Our target is an XRE family transcriptional regulator from Campylobacterales.

Here is its sequence: MHILNDLTPAELENFYRDIGKNVKNARKEKKISQMQLALAIGHNSVGHIAKAELYKYEKHFSLEQLFKISRILDISLHDLIPE

And here is the starting minibinder: GLDLSIPPGFRADRTEVLRSSYEDLQDDKKALKKKLKAAPGFSRAERRAFRKFLRALKKETKEILDEADAVGGLSEAQVADARRIRRAAIRALQ

Predicted starting complex, target first:
Amino acid sequence: MHILNDLTPAELENFYRDIGKNVKNARKEKKISQMQLALAIGHNSVGHIAKAELYKYEKHFSLEQLFKISRILDISLHDLIPE
Amino acid sequence: GLDLSIPPGFRADRTEVLRSSYEDLQDDKKALKKKLKAAPGFSRAERRAFRKFLRALKKETKEILDEADAVGGLSEAQVADARRIRRAAIRALQ
């Protein structure tokens, strides 16, 4: 068991930013727009998808959203989460 | 930079998100063109899906136009393009 003392803001930011980048890359490969992804996951706002893909205003995809996205895109959840 | 007004970095973040959304709108514009050409042959299910697509496109373009009005970041041509796409979606829903 490790005790997490000082996760830097930069480390957490990079983690979420990489997830957002992976989502953007995966959906673009499947030729799915931000609007189409928002519709498919039941989300009301394209702006929210855009923010989470760029990790702006500390917006990031939840685990539930990532699971839905993996199912919608027919890819492994592991393809979205950095090693 | 720090100042006494809205921080410049904050506006830059909004314009970055806005530009990303506008770039992605081009994919929806292409999809709209294809769907309009195919629409005479749509089944009932396809027409229902198309209307759902059109309503989402109205919402997408409104969000983009409202944000562009609030913070700038799109050219006059880009704003006009988003307005044309919105008008086309509205016409197709009638």

Every structure and every effect on binding that follows is computed, not measured.

We begin with V17M, in the binder's first helix. Carrying it, the binder is predicted to attach less firmly than the baseline, our best design so far. The valine nestles against target K51, L54 and K56, while the methionine variant yields no reliable bound structure. The longer side chain may fit poorly there, and we keep the valine.

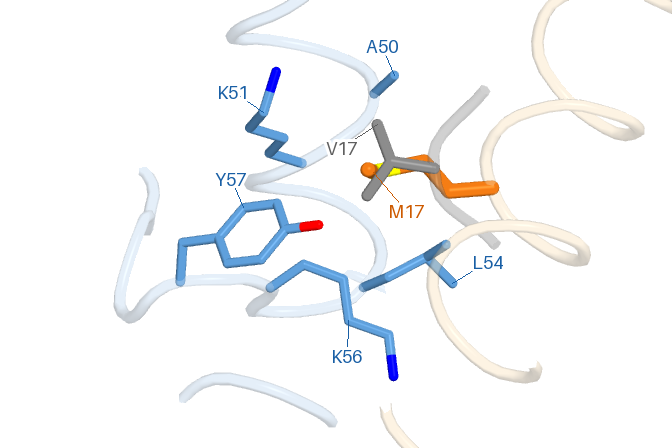
V17M beside target A50, K51, L54, K56 and Y57, with the old side chain gray, the new one orange and the target's residues blue. Only one of the repeated predictions is pictured each time, with dashes for its possible hydrogen bonds; the text counts only contacts that most of the models share.

One turn back is D13S, which, we note, weakens predicted affinity. The aspartate lies against target K56 and Y57 and forms a salt bridge with the lysine. Serine has no charge to offer, which may be why the binder's placement becomes uncertain.

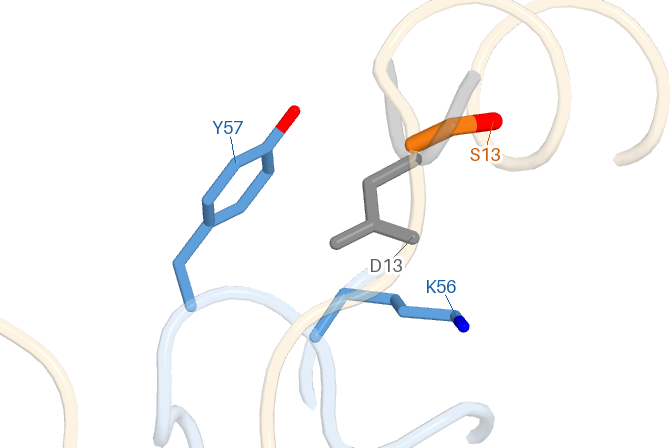
D13S, overlaid on the baseline pose, near target K56 and Y57.

The third trial pairs F10L with D13P. As a result, modelled affinity decreases. Both original residues rest on target Y57, and the variant has no convincing docked position. Proline removes the charge facing target K56 and can disturb a helix, but we cannot separate its effect from the leucine's.

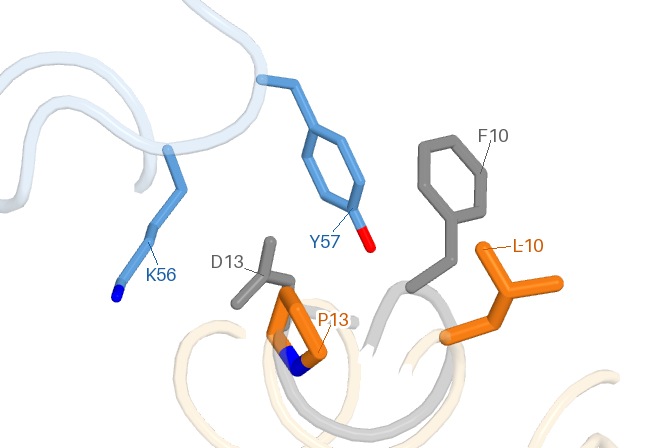
F10L and D13P with target K56 and Y57.

Next comes E16Q. Within the binding region, this mutation is expected to disfavor binding. The glutamate makes another salt bridge to target K56, and with glutamine the complex is no longer well defined. The two side chains are nearly the same size, so the missing charge is the likely cause.

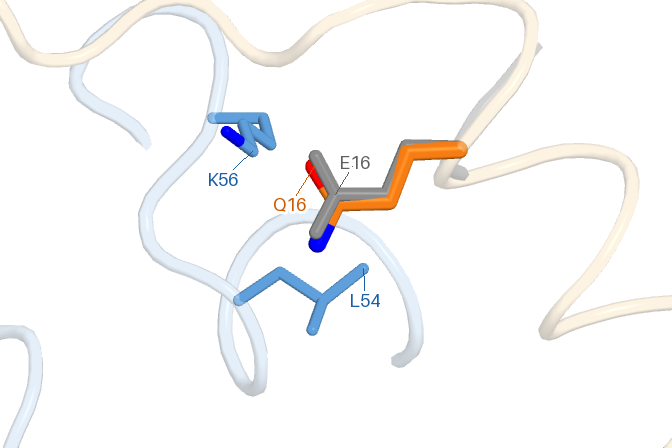
E16Q, overlaid on the baseline pose, near target L54 and K56.

Now take D28T in the first helix and E60N in the second. The binder with both is predicted to underperform the baseline. Binder D28 hydrogen-bonds to target S33 and leans on M35, while binder E60 touches target M35 and V46. The variant cannot be placed reliably, and this trial alone doesn't tell us which mutation is responsible.

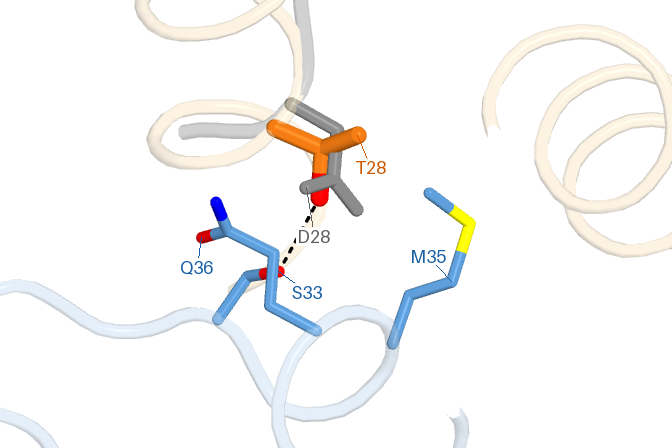
D28T with target S33, M35 and Q36.

We then evaluate F10R with R14F, a pair that hurts computed binding. Both original side chains contact target Y57, and binder R14 adds a backbone hydrogen bond to it. With the ring and the charge trading places, no dependable complex emerges, and either mutation could be the cause.

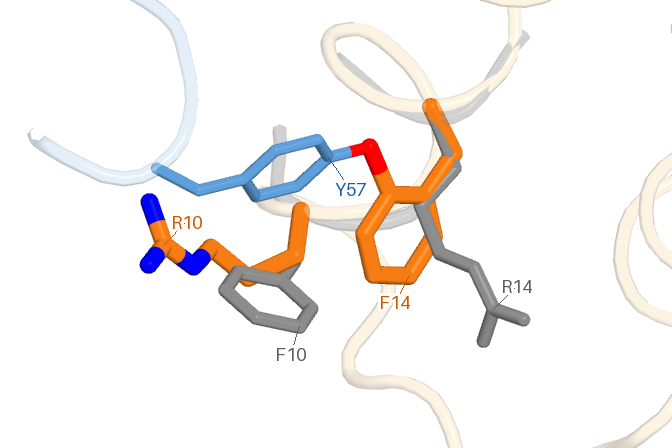
F10R and R14F around target Y57.

Trial seven is F10E. Carrying it, the binder is expected to attach more firmly, so this becomes the baseline. The phenylalanine sits against target Y57, whereas the glutamate only grazes it, so the contacts don't explain the gain. An acid may simply suit the neighborhood of target K56.

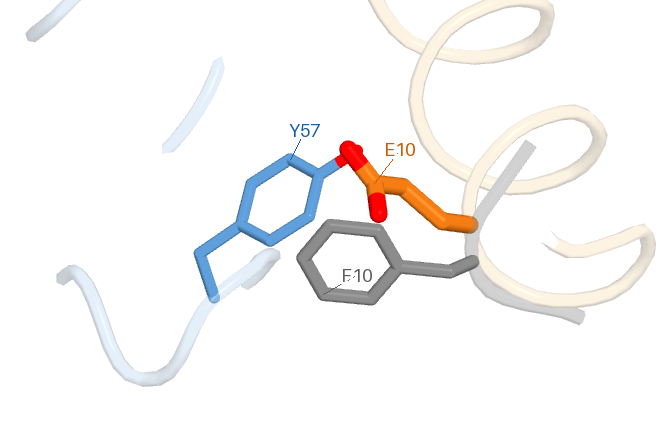
F10E next to target Y57.

Now consider D28W, which greatly weakens predicted affinity. In place of a compact aspartate that bonds to target S33 and touches M35, we have the largest side chain of all, and no trustworthy bound structure. There is probably too little room for it.

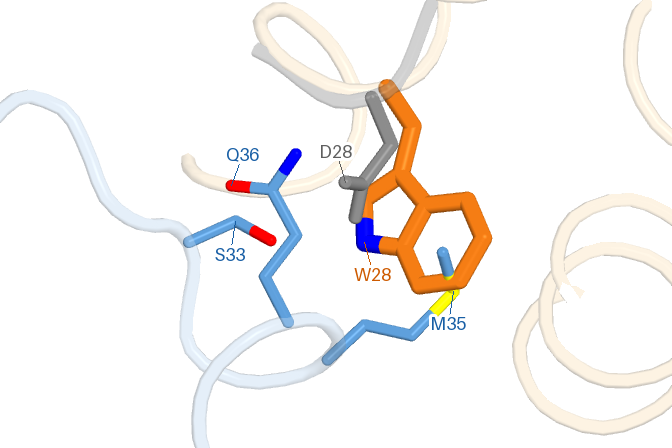
D28W, overlaid on the baseline pose, near target S33, M35 and Q36.

Trial nine combines D13M and E60V. With these two, computed affinity roughly holds, and the baseline stays. The methionine gives up the salt bridge but lies along target K56 and Y57, while the valine keeps target V46 and lets go of M35. Nonpolar contact may compensate for the lost charge, or the mutations may offset each other.

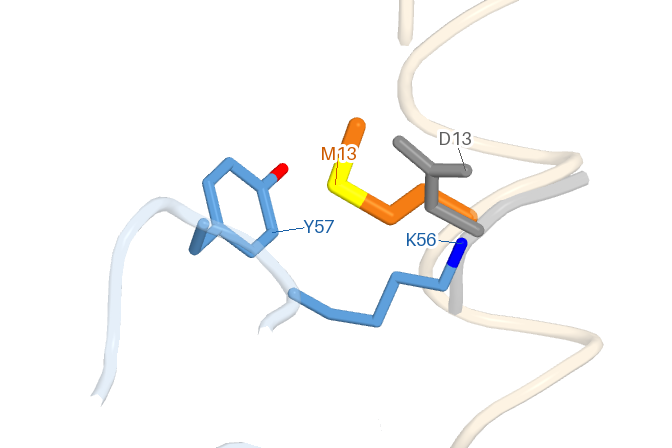
D13M with target K56 and Y57.

Next is D28S, which is predicted to disfavor binding. Serine retains the hydrogen bond to target S33 but no longer reaches M35, and farther away binder E16 loses touch with target L54. That hydrogen bond alone is apparently not enough to replace the aspartate.

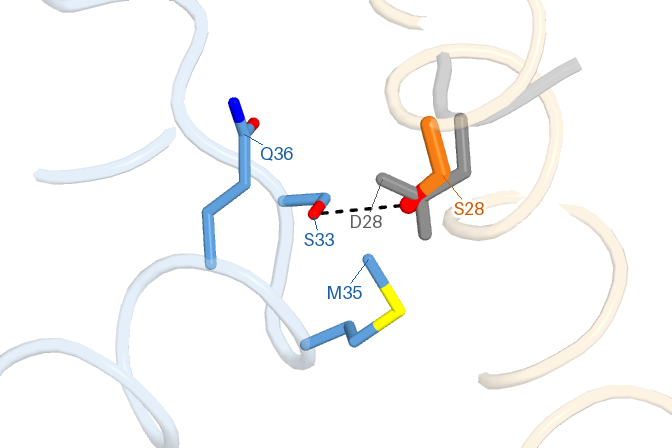
D28S with target S33, M35 and Q36.

Move one residue over, to D27L. The binder with this mutation is predicted to outbind the baseline by a wide margin, and it takes over as baseline. The aspartate, salt-bridged to target K28 in the starting design, by now only brushes K28 and S33. Leucine settles against target K31 and S33, and binder S20 gains a hydrogen bond to target K24. A lysine has a long hydrocarbon stem, so this polar-looking target loop plausibly offers a good surface for a nonpolar side chain.

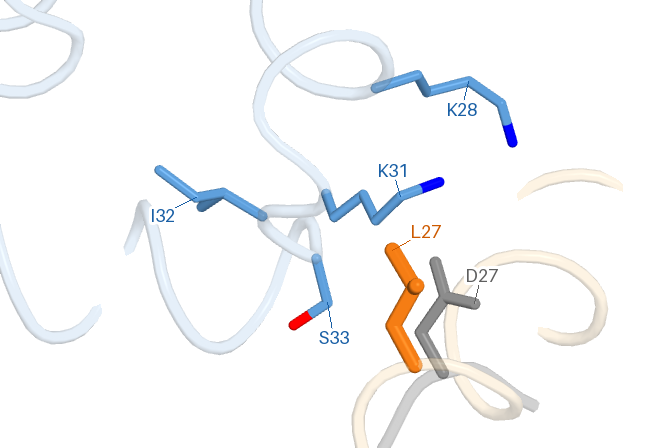
D27L with target K28, K31, I32 and S33.

We now evaluate E60N alone, which neither helps nor hurts modelled binding appreciably, and we leave it aside. Glutamate and asparagine both touch target V46, suggesting that this contact has little need of a charge.

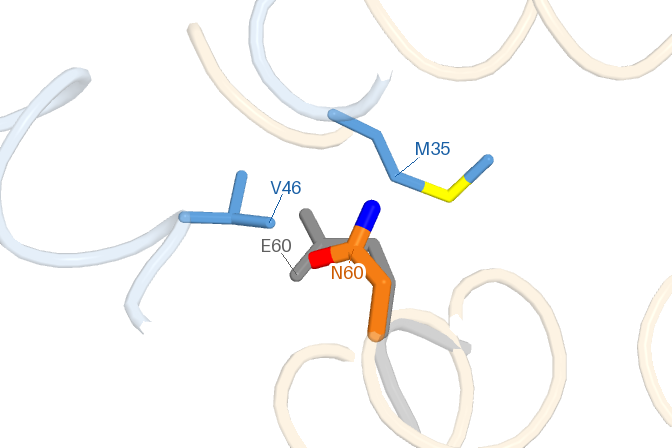
E60N with target M35 and V46.

Trial thirteen is E16Y. Carrying it, the binder is predicted to attach less firmly. The glutamate rests on target L54 and pairs with K56, whereas tyrosine merely skims target K24 and L54. Other contacts go too: binder D13 against target K56, binder V17 against target K51, and the hydrogen bond from binder S20 to target Q34. As with glutamine, a neutral residue seems a poor substitute for this acid.

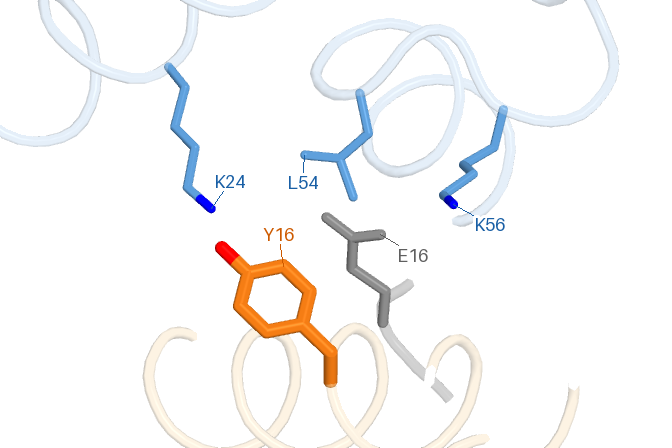
E16Y with target K24, L54 and K56.

Then comes D28T by itself, which, we note, sharply weakens predicted affinity. Threonine preserves both the hydrogen bond to target S33 and the contact with M35, but the binder shifts. Its D24 loses a salt bridge to target K28, and its K52 leaves target L39. Together with the serine and tryptophan results, this suggests that aspartate's particular shape and charge help seat the helix.

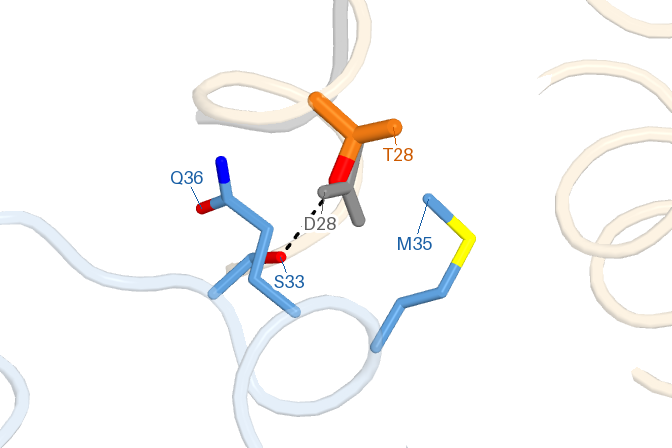
D28T beside target S33, M35 and Q36.

Trial fifteen joins D13E to S21F. As a result, expected affinity decreases steeply. In the baseline, binder D13 pairs with target K56 and binder S21 hydrogen-bonds to target Q34, but the variant has no clear binding position. Glutamate keeps the charge, so we might suspect the bulky ring, though neither mutation is tested alone.

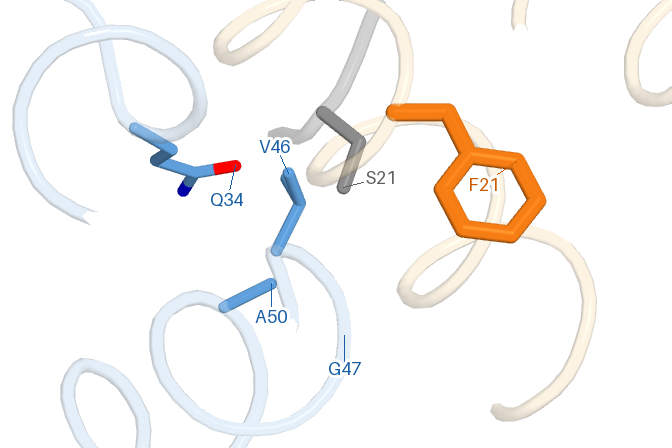
S21F, overlaid on the baseline pose, near target Q34, V46, G47 and A50.

Now we have V17Q with E60N. Within the binding region, this pair is predicted to favor binding, and both enter the baseline. Binder residue 17 trades contacts with target A50, K51 and K56 for one with L54, while residue 60 goes from resting on target V46 to just brushing it and M35. Binder L27 gains a backbone hydrogen bond to target Q36, and binder F53 reaches target L39. In exchange, binder D13 stops packing against target K56, and binder E16 loses target L54 and its salt bridge to K56.

Since E60N alone changes little on the same baseline, V17Q probably drives the gain, though the two may cooperate. Methionine is similarly long and fares worse in the starting design, so glutamine's polar tip may matter.

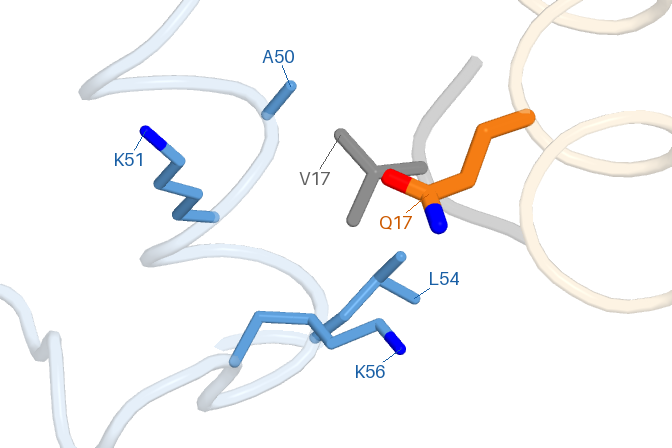
V17Q with target A50, K51, L54 and K56.

Next is S21R. The binder with it is expected to underperform the baseline. The serine now has no consistent partner, and arginine reaches target V46 and A50. Binder E16 regains its salt bridge, and binder D24 and K52 pack against target Q34 and L39, respectively. Yet the contacts just acquired by binder Q17, L27 and F53 disappear, and they may be worth more than their replacements.

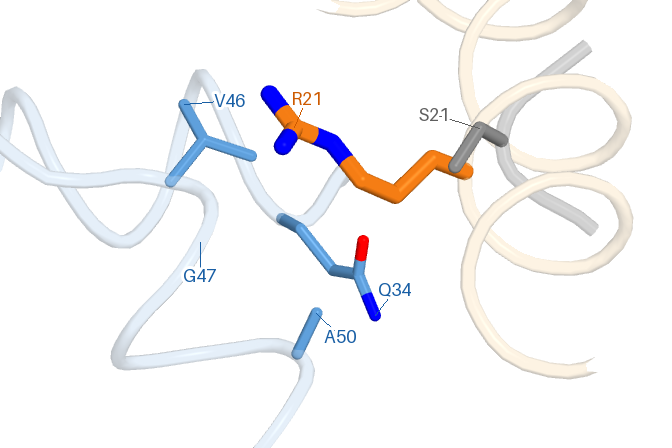
S21R with target Q34, V46, G47 and A50.

We also evaluate D24Y, which badly hurts predicted binding. The aspartate touches target S33, forms a salt bridge with R27 and accepts a hydrogen bond from the backbone of Q34. Tyrosine lies against the same residues but makes neither polar interaction. Covering this surface is apparently no substitute for matching its chemistry.

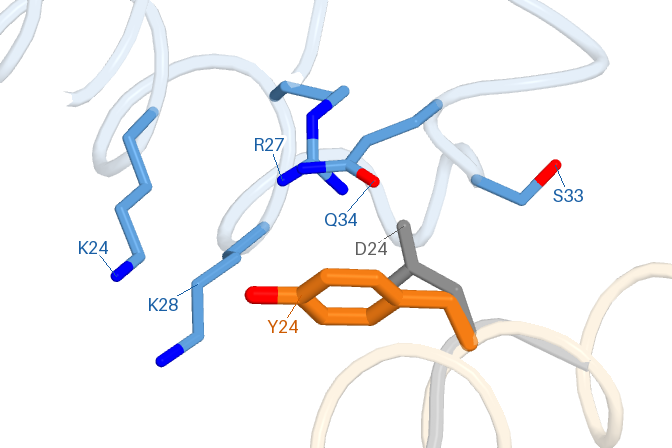
D24Y with target K24, R27, K28, S33 and Q34.

The best design overall, then, comes from trial sixteen. It carries F10E, V17Q, D27L and E60N, and is predicted to bind far better than the start, with a well-defined interface.

Here is its sequence: GLDLSIPPGERADRTEQLRSSYEDLQLDKKALKKKLKAAPGFSRAERRAFRKFLRALKKNTKEILDEADAVGGLSEAQVADARRIRRAAIRALQ

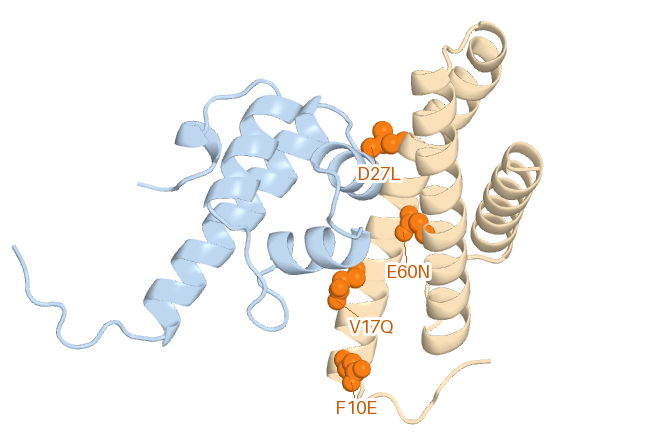
The whole final complex, with the target pale blue, the binder pale orange and the side chains that differ from the start as orange spheres.

So what does this target want? Above all, the predictions favor a leucine flanked by two aspartates on the binder's first helix. Binder D24 engages target R27 and the Q34 backbone, binder L27 covers the target loop from K31 to S33, and binder D28 hydrogen-bonds to target S33 and Q36 while touching M35. From the second helix, nonpolar F53, A56 and L57 gather around target M35, with the first two also reaching L39, although no trial varies them. Back along the first helix, binder D13 pairs with target K56 and binder Q17 rests on target L54. Glutamate is favored at binder positions 10 and 16, though neither holds a steady contact in the final complex, and position 60 appears tolerant.

The predictions argue against replacing the binder's D24 or D28, even conservatively in the case of D28, and against serine at 13, methionine at 17, a neutral residue at 16 or a large side chain at 21.